# Substitutions in an antibody Fv directed at an archaeal HicB-like antitoxin

The surface covered by the antibody Fv comprised strands, adjoining loops and a helical face of an archaeal HicB-like antitoxin. All structures and binding outcomes described here were predicted by computation, not measured.

Target sequence: MKSLGLTAVIWKEGKHYVSLCPQIDVSSFGLTKAEAMENLKEAASLYLEAAKQLKLPLPAKASYKKLVLPLKLAQ

Starting design: VH: EVQLVESGGGLVQPGGSLRLSCAASGFSISSAEIHWVRQAPGKGLEWVASINPVGGSTYYADSVKGRFTISADTSKNTAYLQMNSLRAEDTAVYYCARVPNVYTTLIKPFMKYWGQGTLVTVSS VL: DIQMTQSPSSLSASVGDRVTITCRASQDIGNALAWYQQKPGKAPKLLIYSASILQSGVPSRFSGSRSGTDFTLTISSLQPEDFATYYCQQYDDEYSPWTFGQGTKVEIK

The predicted pose of the binder on its target:
Amino acid sequence: MKSLGLTAVIWKEGKHYVSLCPQIDVSSFGLTKAEAMENLKEAASLYLEAAKQLKLPLPAKASYKKLVLPLKLAQ
Amino acid sequence: EVQLVESGGGLVQPGGSLRLSCAASGFSISSAEIHWVRQAPGKGLEWVASINPVGGSTYYADSVKGRFTISADTSKNTAYLQMNSLRAEDTAVYYCARVPNVYTTLIKPFMKYWGQGTLVTVSS
Amino acid sequence: DIQMTQSPSSLSASVGDRVTITCRASQDIGNALAWYQQKPGKAPKLLIYSASILQSGVPSRFSGSRSGTDFTLTISSLQPEDFATYYCQQYDDEYSPWTFGQGTKVEIK
């Protein structure tokens, strides 16, 4: 099968949502989460098309961990 | 499917005004970088103006600065080029183009999607 | 502004010929160079971006390359649908406005 599974991280910055695919370091944005996701899919596809032609390696599988720091958190 | 359709071209006298529209479908204009490029009859392509979706910053070629204004209307999903104080040398086919929102170190954003153009003729 | 010097202004070629068009930037633009094809009465069609990356759906007979500030578009075996005018364009974000070469008309010999 021929789809590549990548991870998107989306968060709000001001009035925009920022979207990032960390495995390939590609980002985009939109006014809604849906727009930010759609724009990221377009951006990631452009990156992968270019990366393929430049013979760059496929992105590695991601591992996700919570980082716990000894900080006082807001409630 | 991403599409751009220009409209509003026509015949106008020197010194007149005209507003071009770039109607977008398949994407939201509110998060889109839009450019205008023109081509005089029998001549090459000339970049005219752009609007950056972040912050709404606008940029213009020296040949049109002070006379042309690019803008966007989110509610109509349309970008505009307001052209004032028109001159004979502004006669051209005007294209709008969209630059994808791609931020990476591998490639810089480029004009990937183009409309079919609208003709502006400035003549007495 | 960055000047894009494109050559030749026109050329005549036959189907099957190898065609080479060059474009030189007046300053370093990295790989921020696109090539467009335009047929009469039509909008420009993107062929190549980032100097060498083929746009999806563009035939593999088209290729682009860079050596410093010199950029080349090559058509390895010219086809009847390739008779058109070709433009290079720089889009480096340090160099506003973005600028085009003057064009190269590829004509039937």

Residues were numbered sequentially along each chain. Each trial modified the best design so far, termed the working design.

## 1. Heavy-chain Thr104

Thr104 to Ser, set against the working design, gave a predicted tie. Threonine in this CDR-H3 position had packed against target Val26 and Tyr47, whereas serine only grazed them, suggesting that the methyl group contributed little.

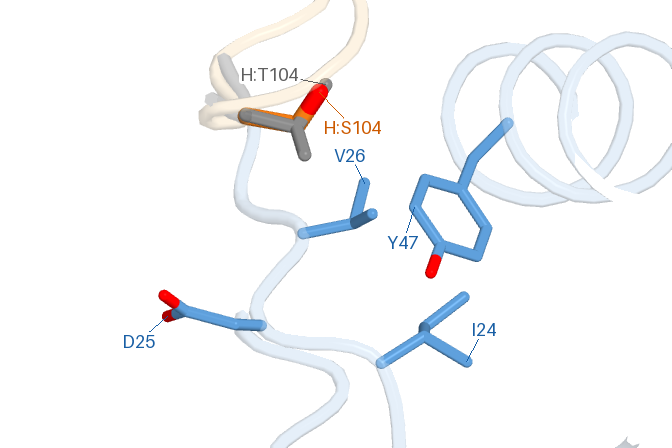
Heavy-chain Thr104 to Ser near target Val26 and Tyr47, with the old side chain gray, the new one orange and target residues blue. Each close-up shows one of several predicted models, with close polar atoms joined by dashes; some don't hold up in repeat predictions, and the text doesn't count them.

## 2. Heavy-chain Ser30, Pro53, Pro100 and Tyr103

Changing Ser30 to Gly, Pro53 to Ala, Pro100 to Gly and Tyr103 to Pro hurt predicted binding. The first three positions lost most of their contacts. Proline, which lacks an amide hydrogen, gave up the backbone hydrogen bond from position 103 to target Ser27 and lay against the helix instead. No single substitution could be blamed.

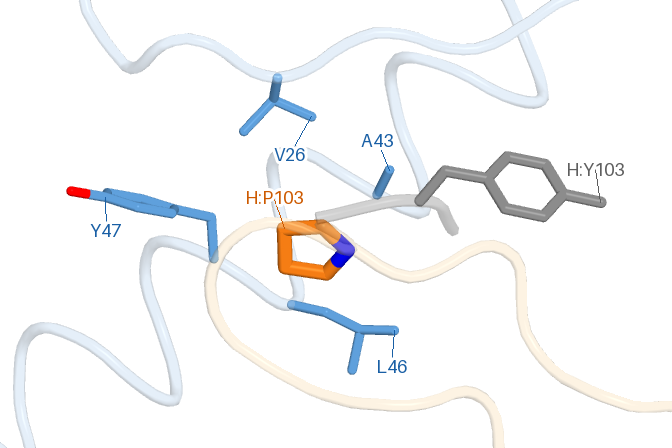
Heavy-chain Tyr103 to Pro near target Val26, Ala43, Leu46 and Tyr47, with the old binder laid onto the new pose.

## 3. Heavy-chain Leu106, Ile107 and Phe110; light-chain Ile53

Heavy-chain Leu106 to Phe, Ile107 to Leu and Phe110 to Tyr were examined with light-chain Ile53 to Trp. Predicted binding was greatly diminished, and the Fv could not be placed reliably. Heavy-chain Leu106 and light-chain Ile53 had both packed against target Ala50 and Leu54, where larger rings may not have fitted.

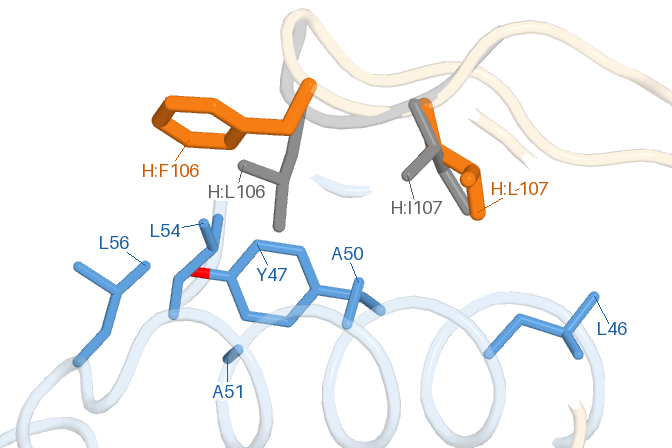
Heavy-chain Leu106 to Phe and Ile107 to Leu near target Leu46, Tyr47, Ala50 and Leu54.

## 4. Heavy-chain Ile107

With Ile107 changed to Gln, the binder fell far short of the working design in predicted binding. Glutamine replaced packing against target Leu46 with a hydrogen bond to its backbone, and heavy-chain Tyr103 lost its bond to target Ser27. A polar amide seemed a poor replacement for hydrophobic contact here.

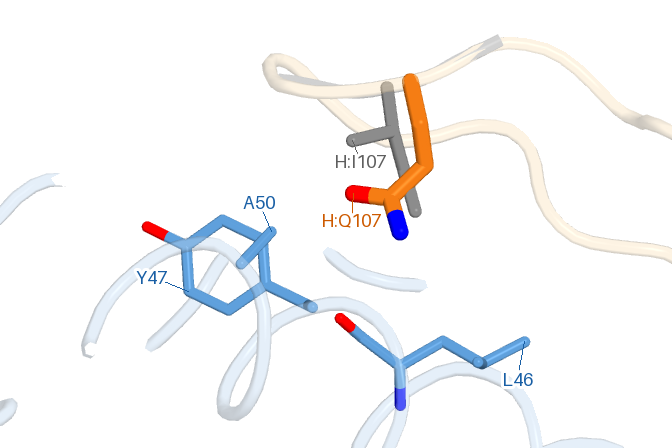
Heavy-chain Ile107 to Gln beside target Leu46, Tyr47 and Ala50.

## 5. Heavy-chain Ser30, Ser31, Arg98 and Leu106

Together, Ser30 to Lys, Ser31 to Gly, Arg98 to Ile and Leu106 to Asp appeared to impair predicted binding severely. No dependable pose emerged. Removing the salt bridge from Arg98 to target Glu42 and putting a charge in the hydrophobic site of Leu106 were both plausible causes.

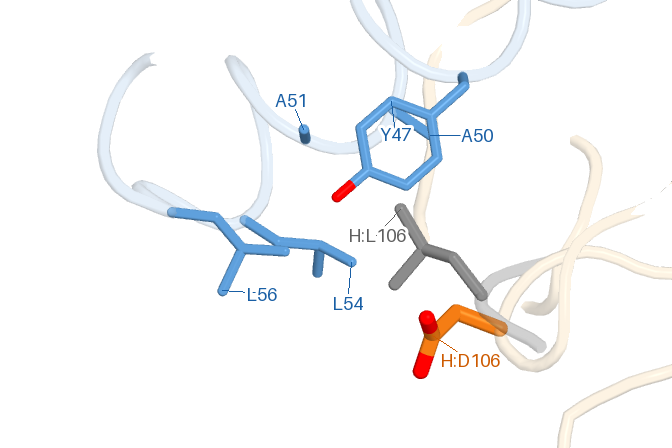
Heavy-chain Leu106 to Asp near target Tyr47, Ala50 and Leu54, with the variant laid onto the earlier pose.

## 6. Heavy-chain Ser31

When Ser31 to Glu was compared with the working design, the predicted advantage lay with the working design. Glutamate kept a hydrogen bond to target Asn39 and added contacts, but sat close to target Glu35, which lost its bond to heavy-chain Ser28. Repulsion between the carboxylates probably outweighed the gains.

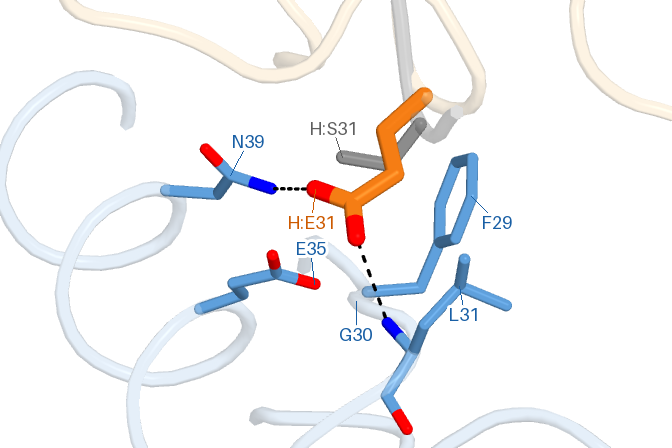
Heavy-chain Ser31 to Glu near target Phe29, Leu31, Glu35 and Asn39.

## 7. Heavy-chain Leu106

The Leu106 to Arg change hurt predicted binding. Leucine had nestled among target Tyr47, Ala50, Ala51, Leu54 and Leu56, whereas arginine retained only Tyr47 and Leu56. This nonpolar patch apparently suited a compact hydrocarbon better than a long, charged side chain.

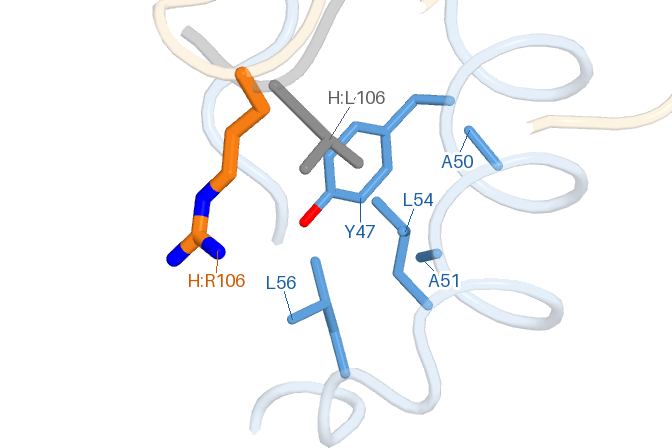
Heavy-chain Leu106 to Arg beside target Tyr47, Ala50, Ala51, Leu54 and Leu56.

## 8. Heavy-chain Pro53, Pro100 and Phe110; light-chain Leu54

Heavy-chain Pro53 to Val, Pro100 to Phe and Phe110 to Met were combined with light-chain Leu54 to Phe. Modelled binding was sharply diminished. Position 53 lost target Phe29, but Phe100 still packed against target Glu42 and Leu46, and the contacts did not explain so large a decline.

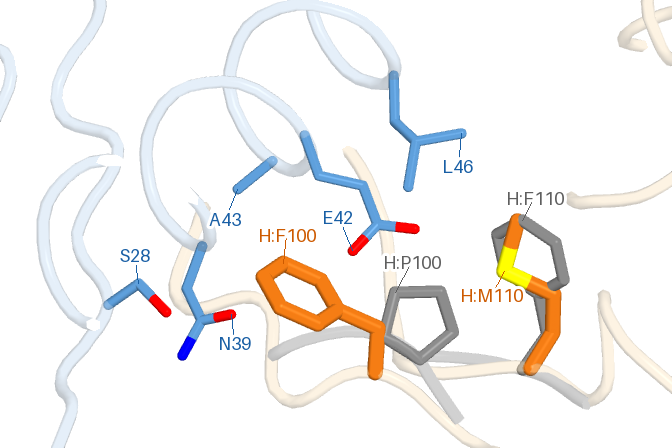
Heavy-chain Pro100 to Phe and Phe110 to Met near target Glu42, Ala43 and Leu46.

## 9. Heavy-chain Ile107

Carrying Ile107 to Leu, the binder was predicted to perform like the working design. Leucine preserved the packing against target Leu46 and also reached Ala50. Given the glutamine result, hydrophobic character seemed to matter more than branching.

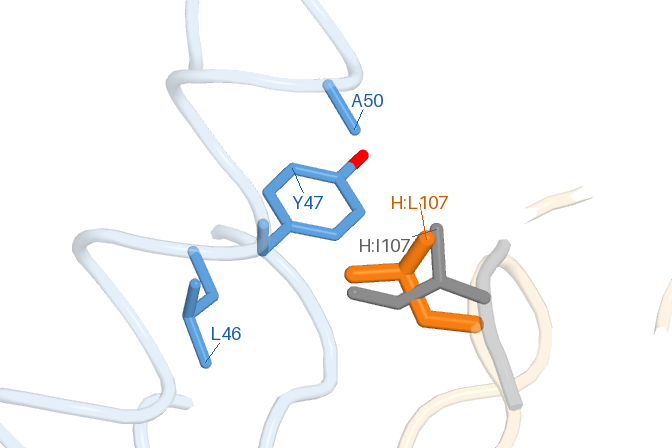
Heavy-chain Ile107 to Leu beside target Leu46, Tyr47 and Ala50.

## 10. Heavy-chain Pro53

Pro53 to Arg appeared to have no appreciable effect on predicted binding. Proline in CDR-H2 had rested against target Phe29, while arginine made no lasting contact. That packing was perhaps dispensable, or offset by new hydrogen bonds to target Glu35 and Glu49.

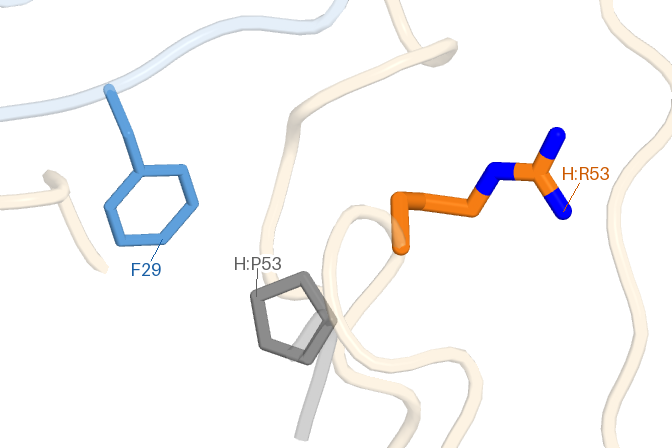
Heavy-chain Pro53 to Arg near target Phe29.

## 11. Heavy-chain Tyr103

Tyr103 to Ile held the predicted advantage over the working design and was carried forward. Isoleucine kept the backbone hydrogen bond to target Ser27 but lost the tyrosine's packing along target Ser27 to Phe29. Hydrogen bonds appeared from heavy-chain Ser30 and Asn101 to target Glu35 and Ser28, respectively. Both had also arisen in the first trial without benefit, so the contacts left the gain unexplained, although a β-branched residue may favor a strand-like backbone.

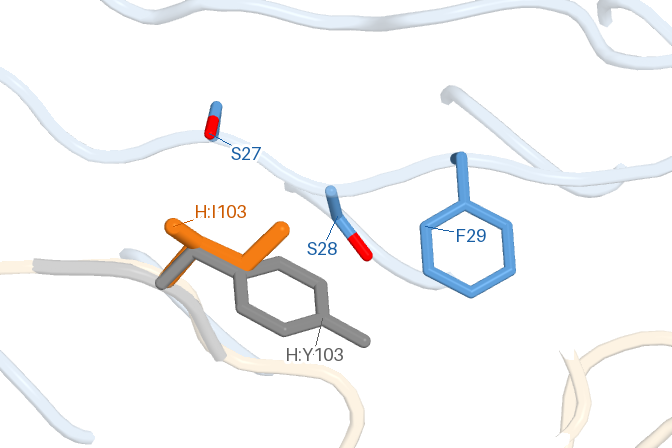
Heavy-chain Tyr103 to Ile beside target Ser27, Ser28 and Phe29.

## 12. Heavy-chain Ile29, Thr104 and Phe110; light-chain Ile53

Changing heavy-chain Ile29 to Val, Thr104 to Ser and Phe110 to Ala, together with light-chain Ile53 to Leu, was neutral for predicted binding. Heavy-chain positions 104 and 110 lost packing against target Tyr47 and Leu46, respectively, suggesting that these contacts were secondary. The light-chain leucine still met target Ala50 and Leu54.

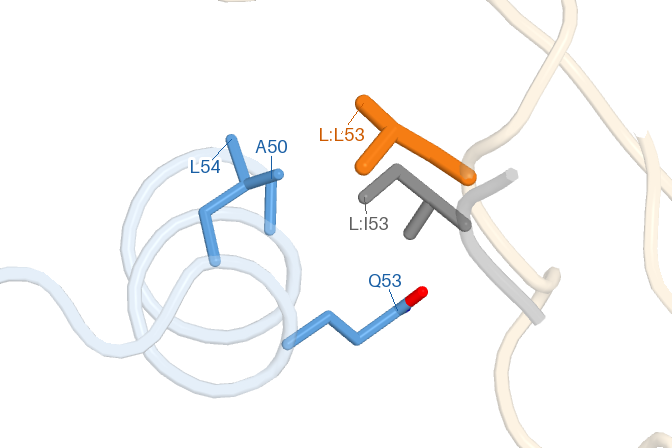
Light-chain Ile53 to Leu near target Ala50, Gln53 and Leu54.

## 13. Heavy-chain Ser30, Ile103, Leu106 and Phe110

Ser30 to Gly, Ile103 to Leu, Leu106 to Lys and Phe110 to Tyr were examined together. Predicted binding was greatly diminished. Leu103 kept the bond to target Ser27, but Gly30 lost that to target Glu35, and Lys106 retained only target Tyr47. The lysine was a likely contributor, echoing arginine, though it was not tested alone.

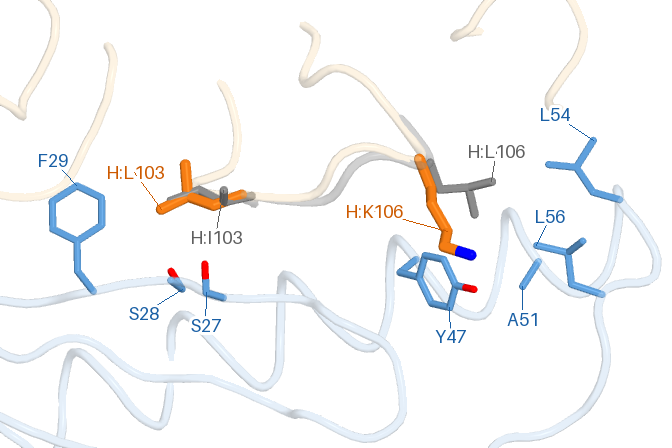
Heavy-chain Ile103 to Leu and Leu106 to Lys near target Ser27, Phe29, Tyr47 and Leu54.

## 14. Heavy-chain Ile29, Val54 and Gly55; light-chain Ile53

With heavy-chain Ile29 to Val, Val54 to Ala and Gly55 to Leu, plus light-chain Ile53 to Leu, the binder was predicted to outperform the working design and replaced it. Where valine had packed only against target Phe29, Ala54 also reached Gly30 and Leu31 and formed a backbone hydrogen bond to His16. Leu55 added packing on target Phe29, and heavy-chain Ser31 gained bonds to target Leu31 and Glu35. The other two substitutions had featured in a neutral variant, so the CDR-H2 pair was the likelier, though unproven, source of the gain.

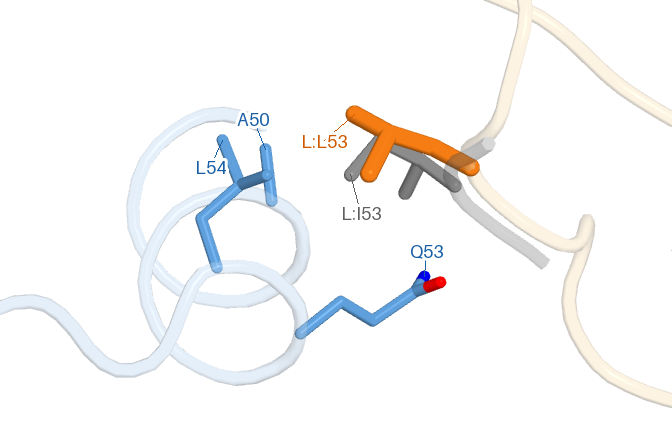
Light-chain Ile53 to Leu beside target Ala50, Gln53 and Leu54.

## 15. Heavy-chain Ser31, Arg98 and Phe110; light-chain Leu53

Heavy-chain Ser31 to Tyr, Arg98 to Gly and Phe110 to Tyr, with light-chain Leu53 to Val, appeared to impair predicted binding severely. The complex could not be modelled with confidence. Tyrosine may have disrupted the hydrogen bonds around Ser31, and glycine could not form the salt bridge to target Glu42, but these effects were not separated.

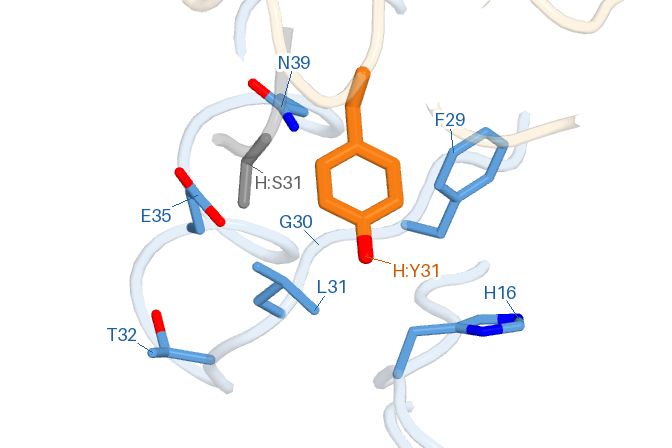
Heavy-chain Ser31 to Tyr near target Phe29, Leu31, Glu35 and Asn39.

## The resulting design and the target's preferences

The best design came from trial 14 and carried heavy-chain Ile29 to Val, Val54 to Ala, Gly55 to Leu and Tyr103 to Ile, with light-chain Ile53 to Leu. Its interface was modelled confidently, and its predicted binding far exceeded that of the starting design.

Final design: VH: EVQLVESGGGLVQPGGSLRLSCAASGFSVSSAEIHWVRQAPGKGLEWVASINPALGSTYYADSVKGRFTISADTSKNTAYLQMNSLRAEDTAVYYCARVPNVITTLIKPFMKYWGQGTLVTVSS VL: DIQMTQSPSSLSASVGDRVTITCRASQDIGNALAWYQQKPGKAPKLLIYSASLLQSGVPSRFSGSRSGTDFTLTISSLQPEDFATYYCQQYDDEYSPWTFGQGTKVEIK

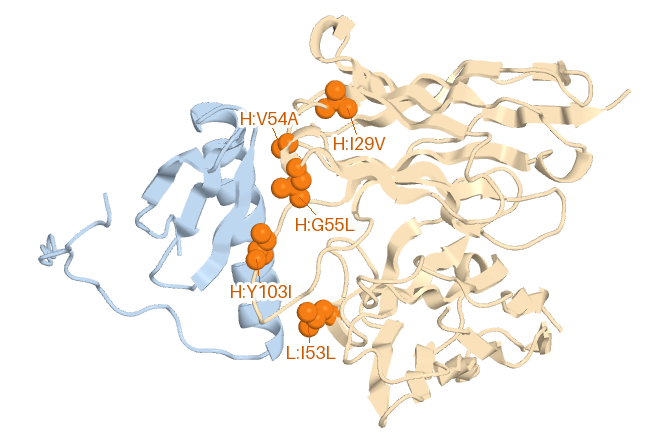
The final complex, with the target pale blue, the binder pale orange and side chains differing from the start as orange spheres.

Along the target's helical face, from Leu46 to Leu54, the predictions favored aliphatic side chains: leucine at heavy-chain 106, and isoleucine or leucine at heavy-chain 107 and light-chain 53. At the strand, they favored isoleucine at heavy-chain 103, with its backbone bonded to target Ser27. Heavy-chain Ala54 and Leu55, tested only together, covered target Phe29. Serine at heavy-chain 31 suited target Glu35 and Asn39, while arginine at heavy-chain 98 paired with target Glu42, although it was never replaced alone.

The predictions disfavored charge at heavy-chain 106, a polar amide at 107 and an acidic residue beside target Glu35. On the weaker evidence of combined substitutions, they also argued against proline at heavy-chain 103 and bulky rings against the helix.